# Designing a minibinder against a bacterial DUF2190 protein

A tyrosine on one strand supplies the only aromatic ring in this binding site, which otherwise mixes aliphatic and polar residues, mostly on strands and loops. The target was a bacterial DUF2190 family protein, possibly a single domain of it, and the binder was a helical protein of 84 residues. All structures and binding changes described here were computed, not observed in experiments.

Target sequence: MADLVIVDTDVERAGNTGTYRAVQFGEAIAAGQAVYQSSVDQKFYLTDSNDSAKPSNTGQAAIAVSTGGVDQQGVVARGNAVIDLGPSVMTAGEIYVLSSANVGGIAPSGDLGAGAELTIVGYAQSDALLNLTLNATGITKA

Starting binder: DKENVNYLRELYNIVDEKVKEGASHDDAVKAIRKYEYNELKDMGDTDLAIILRRLTDLVVKRVRTADNLEEVKFFIRQLIDVVQ

Modelled complex:
């Protein structure tokens, strides 16, 4: 199985739950990508569950809901947000995790590689609607 | 990890019992939190205790968002597969 294929222009807020923040992007970020806030410059960068320099287990993870370039303002979602990722992106009822294969990616839970940190991004409320949990479990995949 | 899996299996059993009783979502949350307290009260801040608290929070959140508790049982089974 492979990381979710997300068309960034399909990504939008669904409903009125969760927290949405205007932030500064430190690199090019597309809507639908997983990001974290750097403690060095307070900007947001792509995260990777398999790279300690791009932390996924800090509780600072978020999902971008806008596309932006280096040093541009963007919007990220956290909390109990529900995000429309576009039709046919997910399988309803399934659990999704931060990808260990591609920075900023979201993957089916079975794709997590050895040594990666397990962060539960959320579950598919439908084939399009992601219900966010962003739960950094503290488990390292064996 | 065997401890993580065993803990999640007990959460599954708790939710399954609440389904059989026709219990409310709130009653399921209370039962889950009671089990969490009893299992973790003597563990302090060990790495295992921290993980189990985070897994419990995830399950409780799923209870609160679910249309019915059968969905929570399905979620816990998937979570067991994820953490193995």
């Amino acid at each position: 199985m492979a990381d979710l294929v997300i068309v960034d222009t399909d990504v939008e807020r669904a409903g009125n739950t969760g927290t949405y923040r205007a932030v500064q992007f430190g690199e090019a970020i597309a809507a639908g990508q997983a990001v974290y806030q750097s403690s060095v410059d307070q900007k947001f960068y792509l995260t990777d569950s398999n790279d300690s320099a791009k932390p996924s287990n800090t509780g600072q993870a978020a999902i971008a809901v806008s596309t932006g370039g280096v040093d541009q303002q963007g919007v990220v979602a956290r909390g109990n947000a529900v995000i429309d990722l576009g039709p046919s992106v997910m399988t309803a009822g399934e659990i999704y995790v931060l990808s260990s294969a591609n920075v900023g990616g979201i993957a089916p839970s079975g794709d997590l590689g050895a040594g990666a940190e397990l962060t539960i991004v959320g579950y598919a409320q439908s084939d399009a609607l992601l219900n966010l949990t962003l739960n950094a479990t503290g488990i390292t995949k064996a | 990890d065997k401890e993580n899996v065993n803990y999640l299996r007990e959460l599954y059993n708790i939710v399954d019992e609440k389904v059989k009783e026709g219990a409310s979502h709130d009653d399921a949350v209370k039962a889950i939190r009671k089990y969490e307290y009893n299992e973790l009260k003597d563990m302090g801040d060990t790495d295992l205790a921290i993980i189990l608290r985070r897994l419990t929070d995830l399950v409780v959140k799923r209870v609160r968002t679910a249309d019915n508790l059968e969905e929570v049982k399905f979620f816990i089974r998937q979570l067991i597969d994820v953490v193995q």

The binder met the target through its third and fourth helices. Each round made one replacement in the template, meaning the best design so far, and was judged against it.

## Round 1: leucine 79 to glycine

Changing leucine 79 to glycine was predicted to diminish binding sharply. On the binder's fourth helix, Leu79 had rested against target Ile95, and the variant could not be placed reliably. Glycine probably both removed hydrophobic contact and loosened the helix.

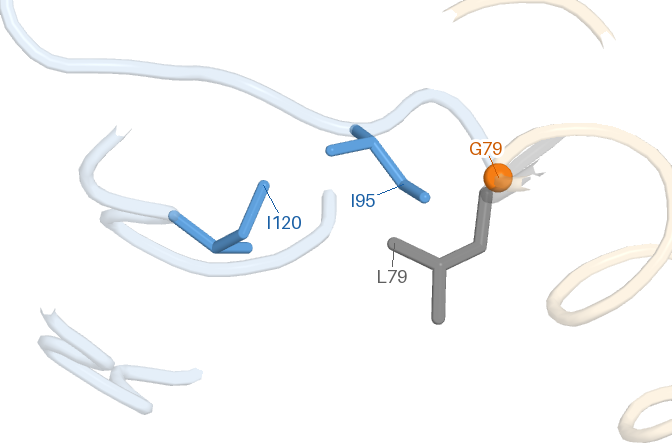
Leucine 79 to glycine, overlaid on the template's pose near target Ile95 and Ile120, with the old side chain gray, the new orange and target residues blue. These views use one predicted model apiece and draw its polar contacts as dashes; the description keeps to bonds found in a majority of the models.

## Round 2: glutamine 78 to isoleucine

Replacing glutamine 78 with isoleucine was expected to hurt badly. Binder Gln78, also on the fourth helix, had hydrogen-bonded to target Glu94 while lying against Ile95. No dependable binding arrangement emerged, perhaps because isoleucine lacks glutamine's reach and polar tip.

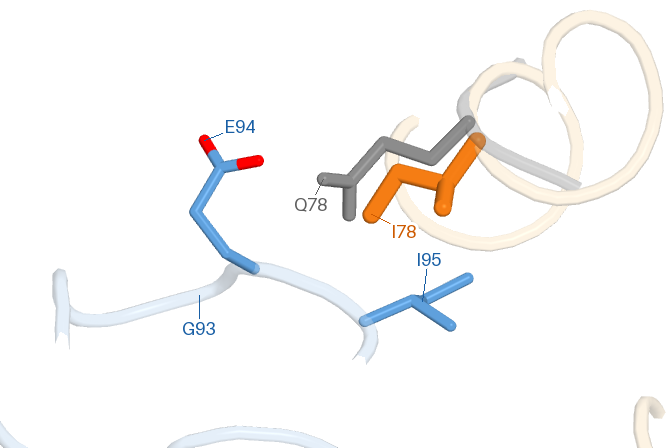
Glutamine 78 to isoleucine, overlaid on the template's pose beside target Gly93, Glu94 and Ile95.

## Round 3: arginine 62 to tyrosine

Arginine 62 to tyrosine, on the third helix, gave a poorer predicted binder. The new ring touched target Tyr123, as arginine had. Binder Val82 gained contact with target Ile95, but Ile51, Leu58 and Gln78 lost their links to target Gly138, Asn135 and Glu94, respectively. Accommodating the tyrosine may have shifted the interface.

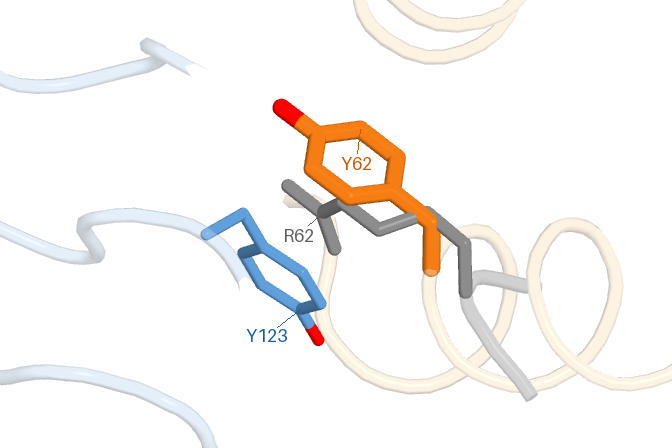
Arginine 62 to tyrosine beside target Tyr123.

## Round 4: leucine 79 to tryptophan

With leucine 79 changed to tryptophan, predicted binding was greatly reduced. Leucine's contact with target Ile95 gave way to an uncertain placement of the whole binder. Tryptophan was likely too bulky for this space.

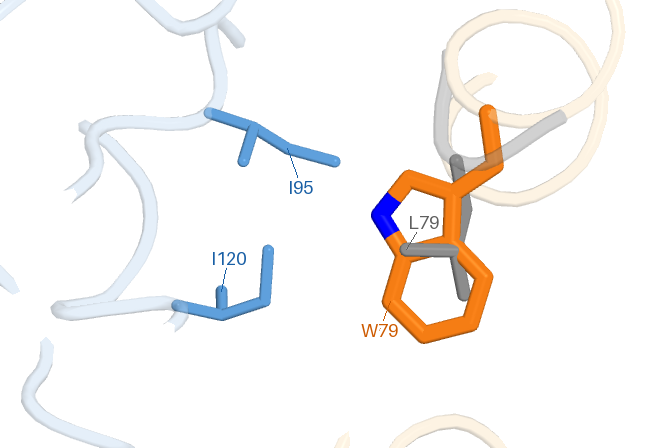
Leucine 79 to tryptophan, overlaid on the template's pose near target Ile95 and Ile120.

## Round 5: valine 83 to isoleucine

Valine 83 to isoleucine was predicted to boost binding. At the end of the fourth helix, both side chains lay against target Ile139. Binder Asn4 now reached Ile139 too, and binder Leu79 met target Ile120. The extra carbon plausibly tightened this hydrophobic patch. This design became the template.

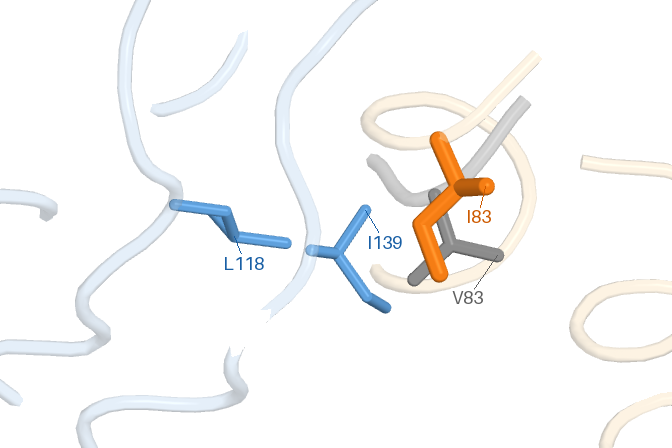
Valine 83 to isoleucine near target Leu118 and Ile139.

## Round 6: phenylalanine 75 to glutamine

Exchanging phenylalanine 75 for glutamine was expected to reduce affinity substantially. Both residues touched target Ile95 from the fourth helix, but binder Asn4 left target Ile139, and the backbones of binder Arg54 and Val82 lost hydrogen bonds to target Asn135 and Lys141. A flexible amide probably covered the nonpolar surface less well than a ring.

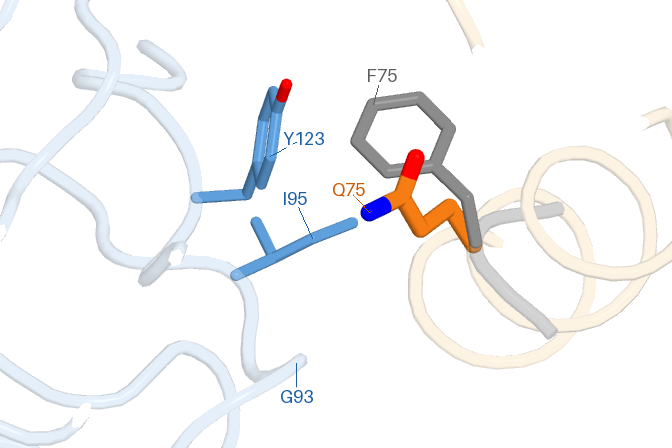
Phenylalanine 75 to glutamine near target Gly93, Ile95 and Tyr123.

## Round 7: alanine 66 to asparagine

Alanine 66 to asparagine yielded a much poorer predicted binder. Neither residue touched the target consistently from this loop. Binder Gln78 switched its hydrogen bond from target Glu94 to the Gly93 backbone, while binder Asn4 and Leu79 lost the contacts gained in round 5. No direct contact explained the result, though the loop may help position the helices.

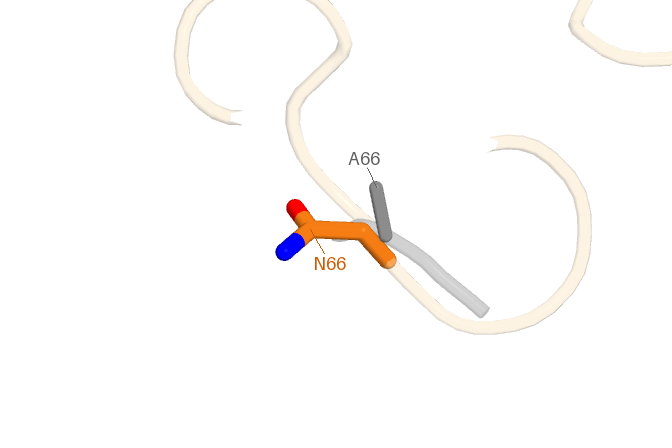
Alanine 66 to asparagine, with no target residue near enough to draw.

## Round 8: glutamine 78 to serine

Predicted binding was strongly reduced by changing glutamine 78 to serine. Serine still touched target Ile95 but made no hydrogen bond to Glu94, and binder Asn4 parted from target Ile139. Polarity apparently did not suffice without length.

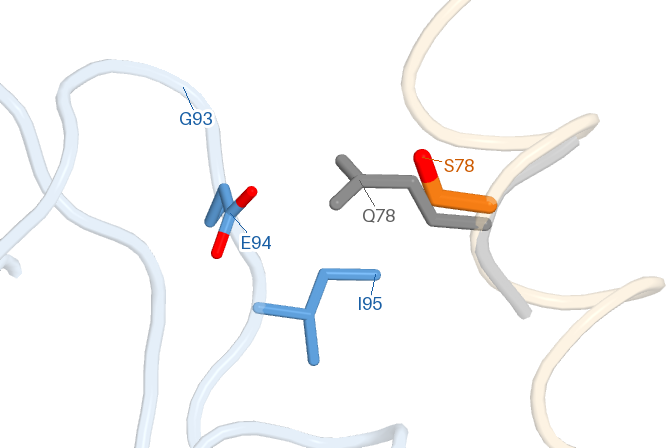
Glutamine 78 to serine beside target Gly93, Glu94 and Ile95.

## Round 9: glutamine 78 to arginine

Glutamine 78 to arginine was expected to hurt. Arginine stayed against target Ile95 and turned the hydrogen bond with Glu94 into a salt bridge, yet binder Asn4 and Leu79 lost target Ile139 and Ile120. The penalty was smaller than with serine, suggesting that a long polar chain suited the position, although the charge pair did not offset the lost packing.

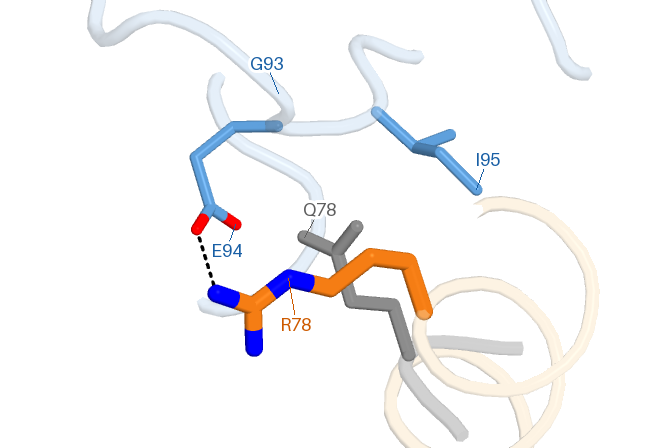
Glutamine 78 to arginine beside target Gly93, Glu94 and Ile95.

## Round 10: leucine 79 to glutamate

Substituting glutamate for leucine 79 was predicted to diminish binding severely. Leucine had bridged target Ile95 and Ile120, whereas the variant found no trustworthy position. Burying a charge between isoleucines would presumably be costly.

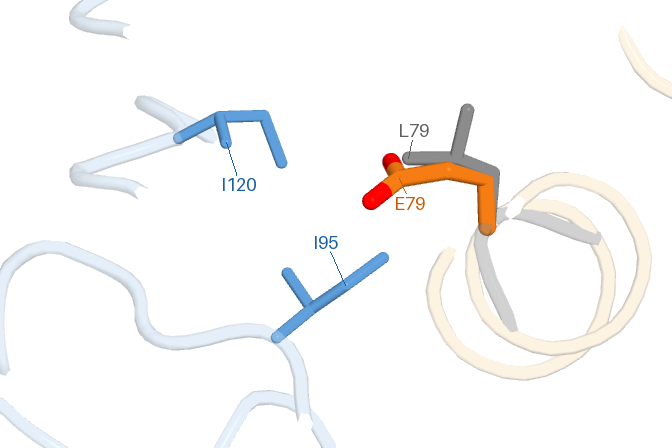
Leucine 79 to glutamate, overlaid on the template's pose near target Ile95 and Ile120.

## Round 11: arginine 54 to methionine

Arginine 54 to methionine made a far poorer predicted binder. From the third helix, arginine had lain along target Thr137 and hydrogen-bonded to the Ala136 backbone, while its own backbone bonded to target Asn135. The variant's placement was unreliable, hinting that length without a polar end was insufficient.

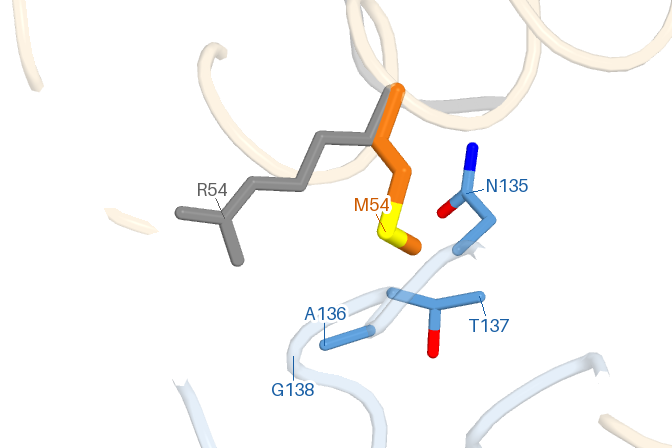
Arginine 54 to methionine, overlaid on the template's pose along target Asn135, Ala136, Thr137 and Gly138.

## Round 12: isoleucine 83 to tyrosine

A large drop in affinity was expected from isoleucine 83 to tyrosine. Isoleucine had nestled against target Ile139, but the variant's binding mode was uncertain. A patch that accepted one extra carbon probably had no room for a ring.

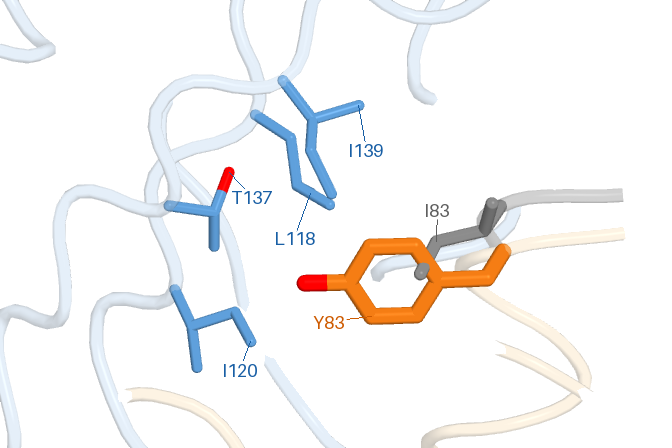
Isoleucine 83 to tyrosine among target Leu118, Ile120, Thr137 and Ile139.

## Round 13: arginine 54 to serine

Changing arginine 54 to serine was expected to hurt considerably. Serine only grazed target Asn135, giving up arginine's hydrogen bonds and its contact with Thr137. Binder Gln78 also moved its hydrogen bonding from target Glu94 to the Gly93 and Ile95 backbone. Together with methionine, this suggested a need for both reach and polarity.

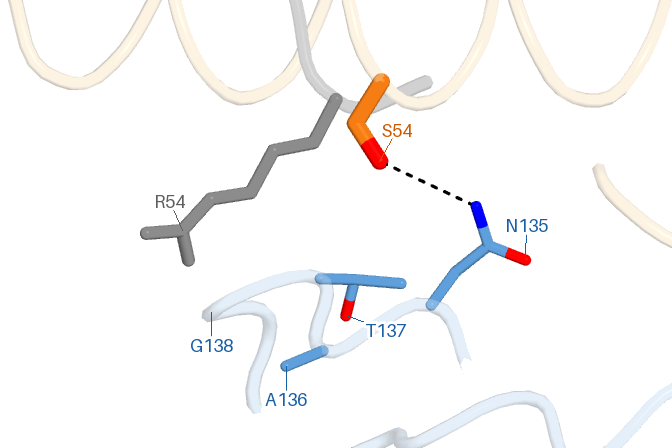
Arginine 54 to serine along target Asn135, Ala136, Thr137 and Gly138.

## Round 14: leucine 58 to serine

Leucine 58 to serine was expected to reduce affinity. On the third helix, leucine had covered target Ile120, Thr133 and Asn135, whereas serine only hydrogen-bonded to Asn135. That bond seemingly could not repay the lost packing.

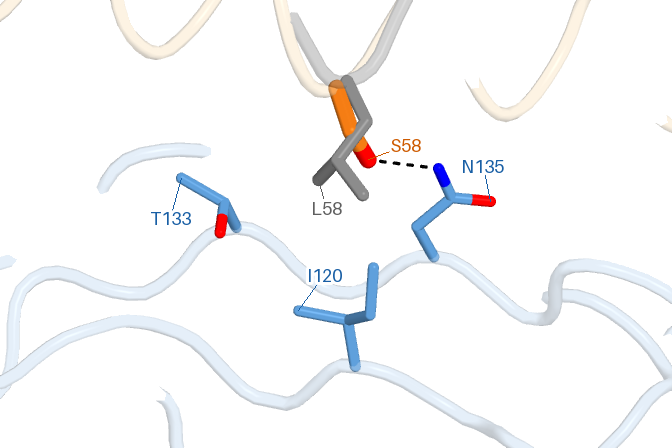
Leucine 58 to serine facing target Ile120, Thr133 and Asn135.

## Round 15: glutamine 78 to threonine

When glutamine 78 became threonine, predicted binding was reduced steeply. Glutamine had engaged target Glu94 and Ile95, but the variant could not be positioned with confidence. Threonine is short like serine and branched near the backbone like isoleucine, so it probably lacked reach too.

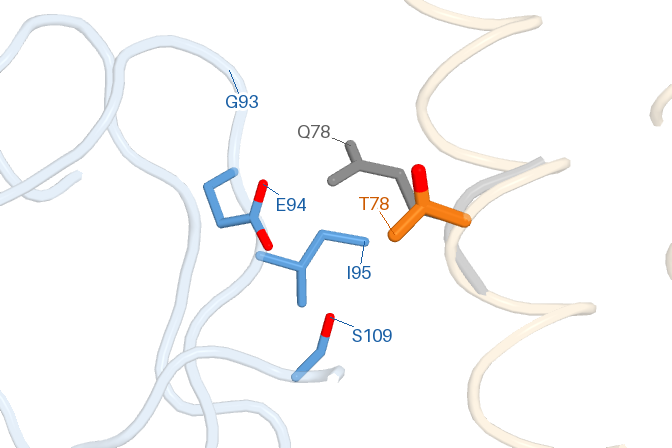
Glutamine 78 to threonine near target Gly93, Glu94, Ile95 and Ser109.

## Round 16: isoleucine 51 to serine

Isoleucine 51 to serine was predicted to diminish binding greatly. This third-helix isoleucine had pressed against target Gly138 and Ile139, while serine merely brushed Thr137 and Ile139. The small polar group likely left that loop poorly covered.

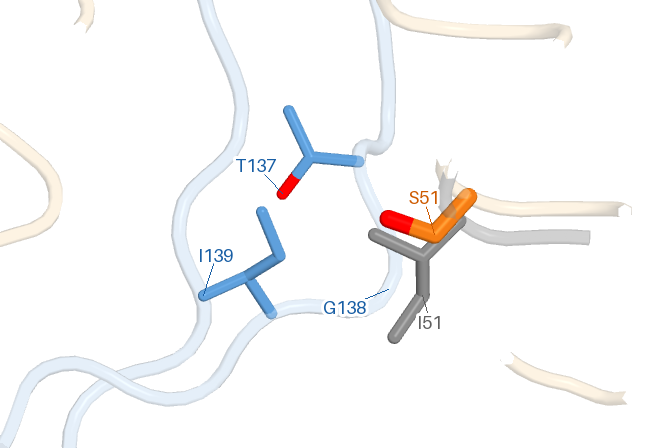
Isoleucine 51 to serine near target Thr137, Gly138 and Ile139.

## Round 17: arginine 62 to phenylalanine

Arginine 62 to phenylalanine was expected to enhance affinity greatly. Arginine had touched only target Tyr123, whereas phenylalanine also reached Ile95 and Thr133. Binder Lys61 gained a hydrogen bond to the target's Thr133 backbone and contact with Asn135, and the backbone of binder Thr65 bonded to target Tyr123. These gains apparently outweighed the loss of binder Arg54's hydrogen bonds and of the bond from binder Gln78 to target Glu94.

Tyrosine's hydroxyl may have kept its ring from settling here in round 3, although that template still carried Val83. The phenylalanine design became the template.

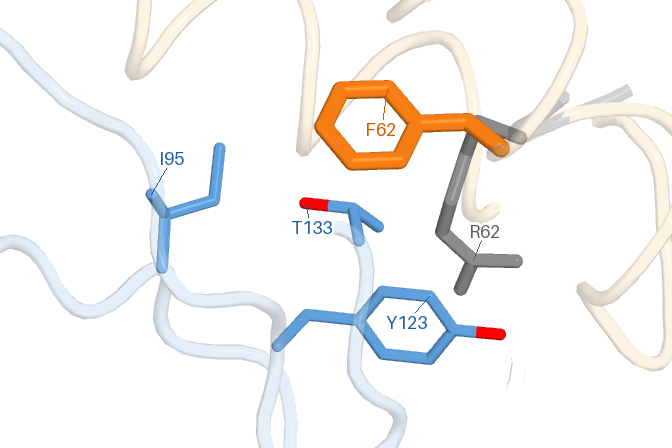
Arginine 62 to phenylalanine among target Ile95, Tyr123 and Thr133.

## The resulting design

The best design carried valine 83 to isoleucine and arginine 62 to phenylalanine. It was a far better predicted binder than the start, with a confidently modelled interface.

Final binder: DKENVNYLRELYNIVDEKVKEGASHDDAVKAIRKYEYNELKDMGDTDLAIILRRLTDLVVKFVRTADNLEEVKFFIRQLIDVIQ

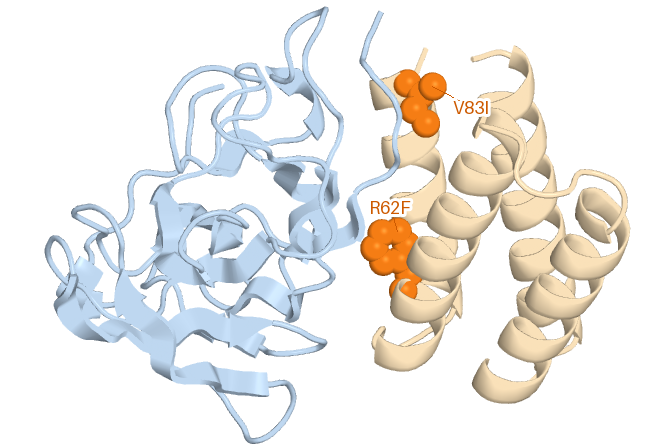
The final complex, with the target pale blue, the binder pale orange and the side chains that differ from the start as orange spheres.

## What this target wants from a binder

The predictions favored closely fitted hydrophobic side chains: binder Phe62 and Phe75 against target Ile95 and Tyr123, Leu58 and Leu79 around target Ile120, and Ile51 and Ile83 against target Ile139.

They also favored long polar residues at binder positions 54 and 78. In the final model, Arg54 lay along target Thr137 and Gln78 bonded to the backbone of target Gly93 and Ile95, so their original hydrogen bonds appeared dispensable even though the residues themselves mattered.

The predictions argued against polar substitutes at the hydrophobic positions, including tyrosine at 62, and against oversized rings at 79 and 83, glycine at 79, any of the tested replacements at 54 and 78, and asparagine at loop position 66. Neither a new salt bridge nor a new hydrogen bond made up for lost packing.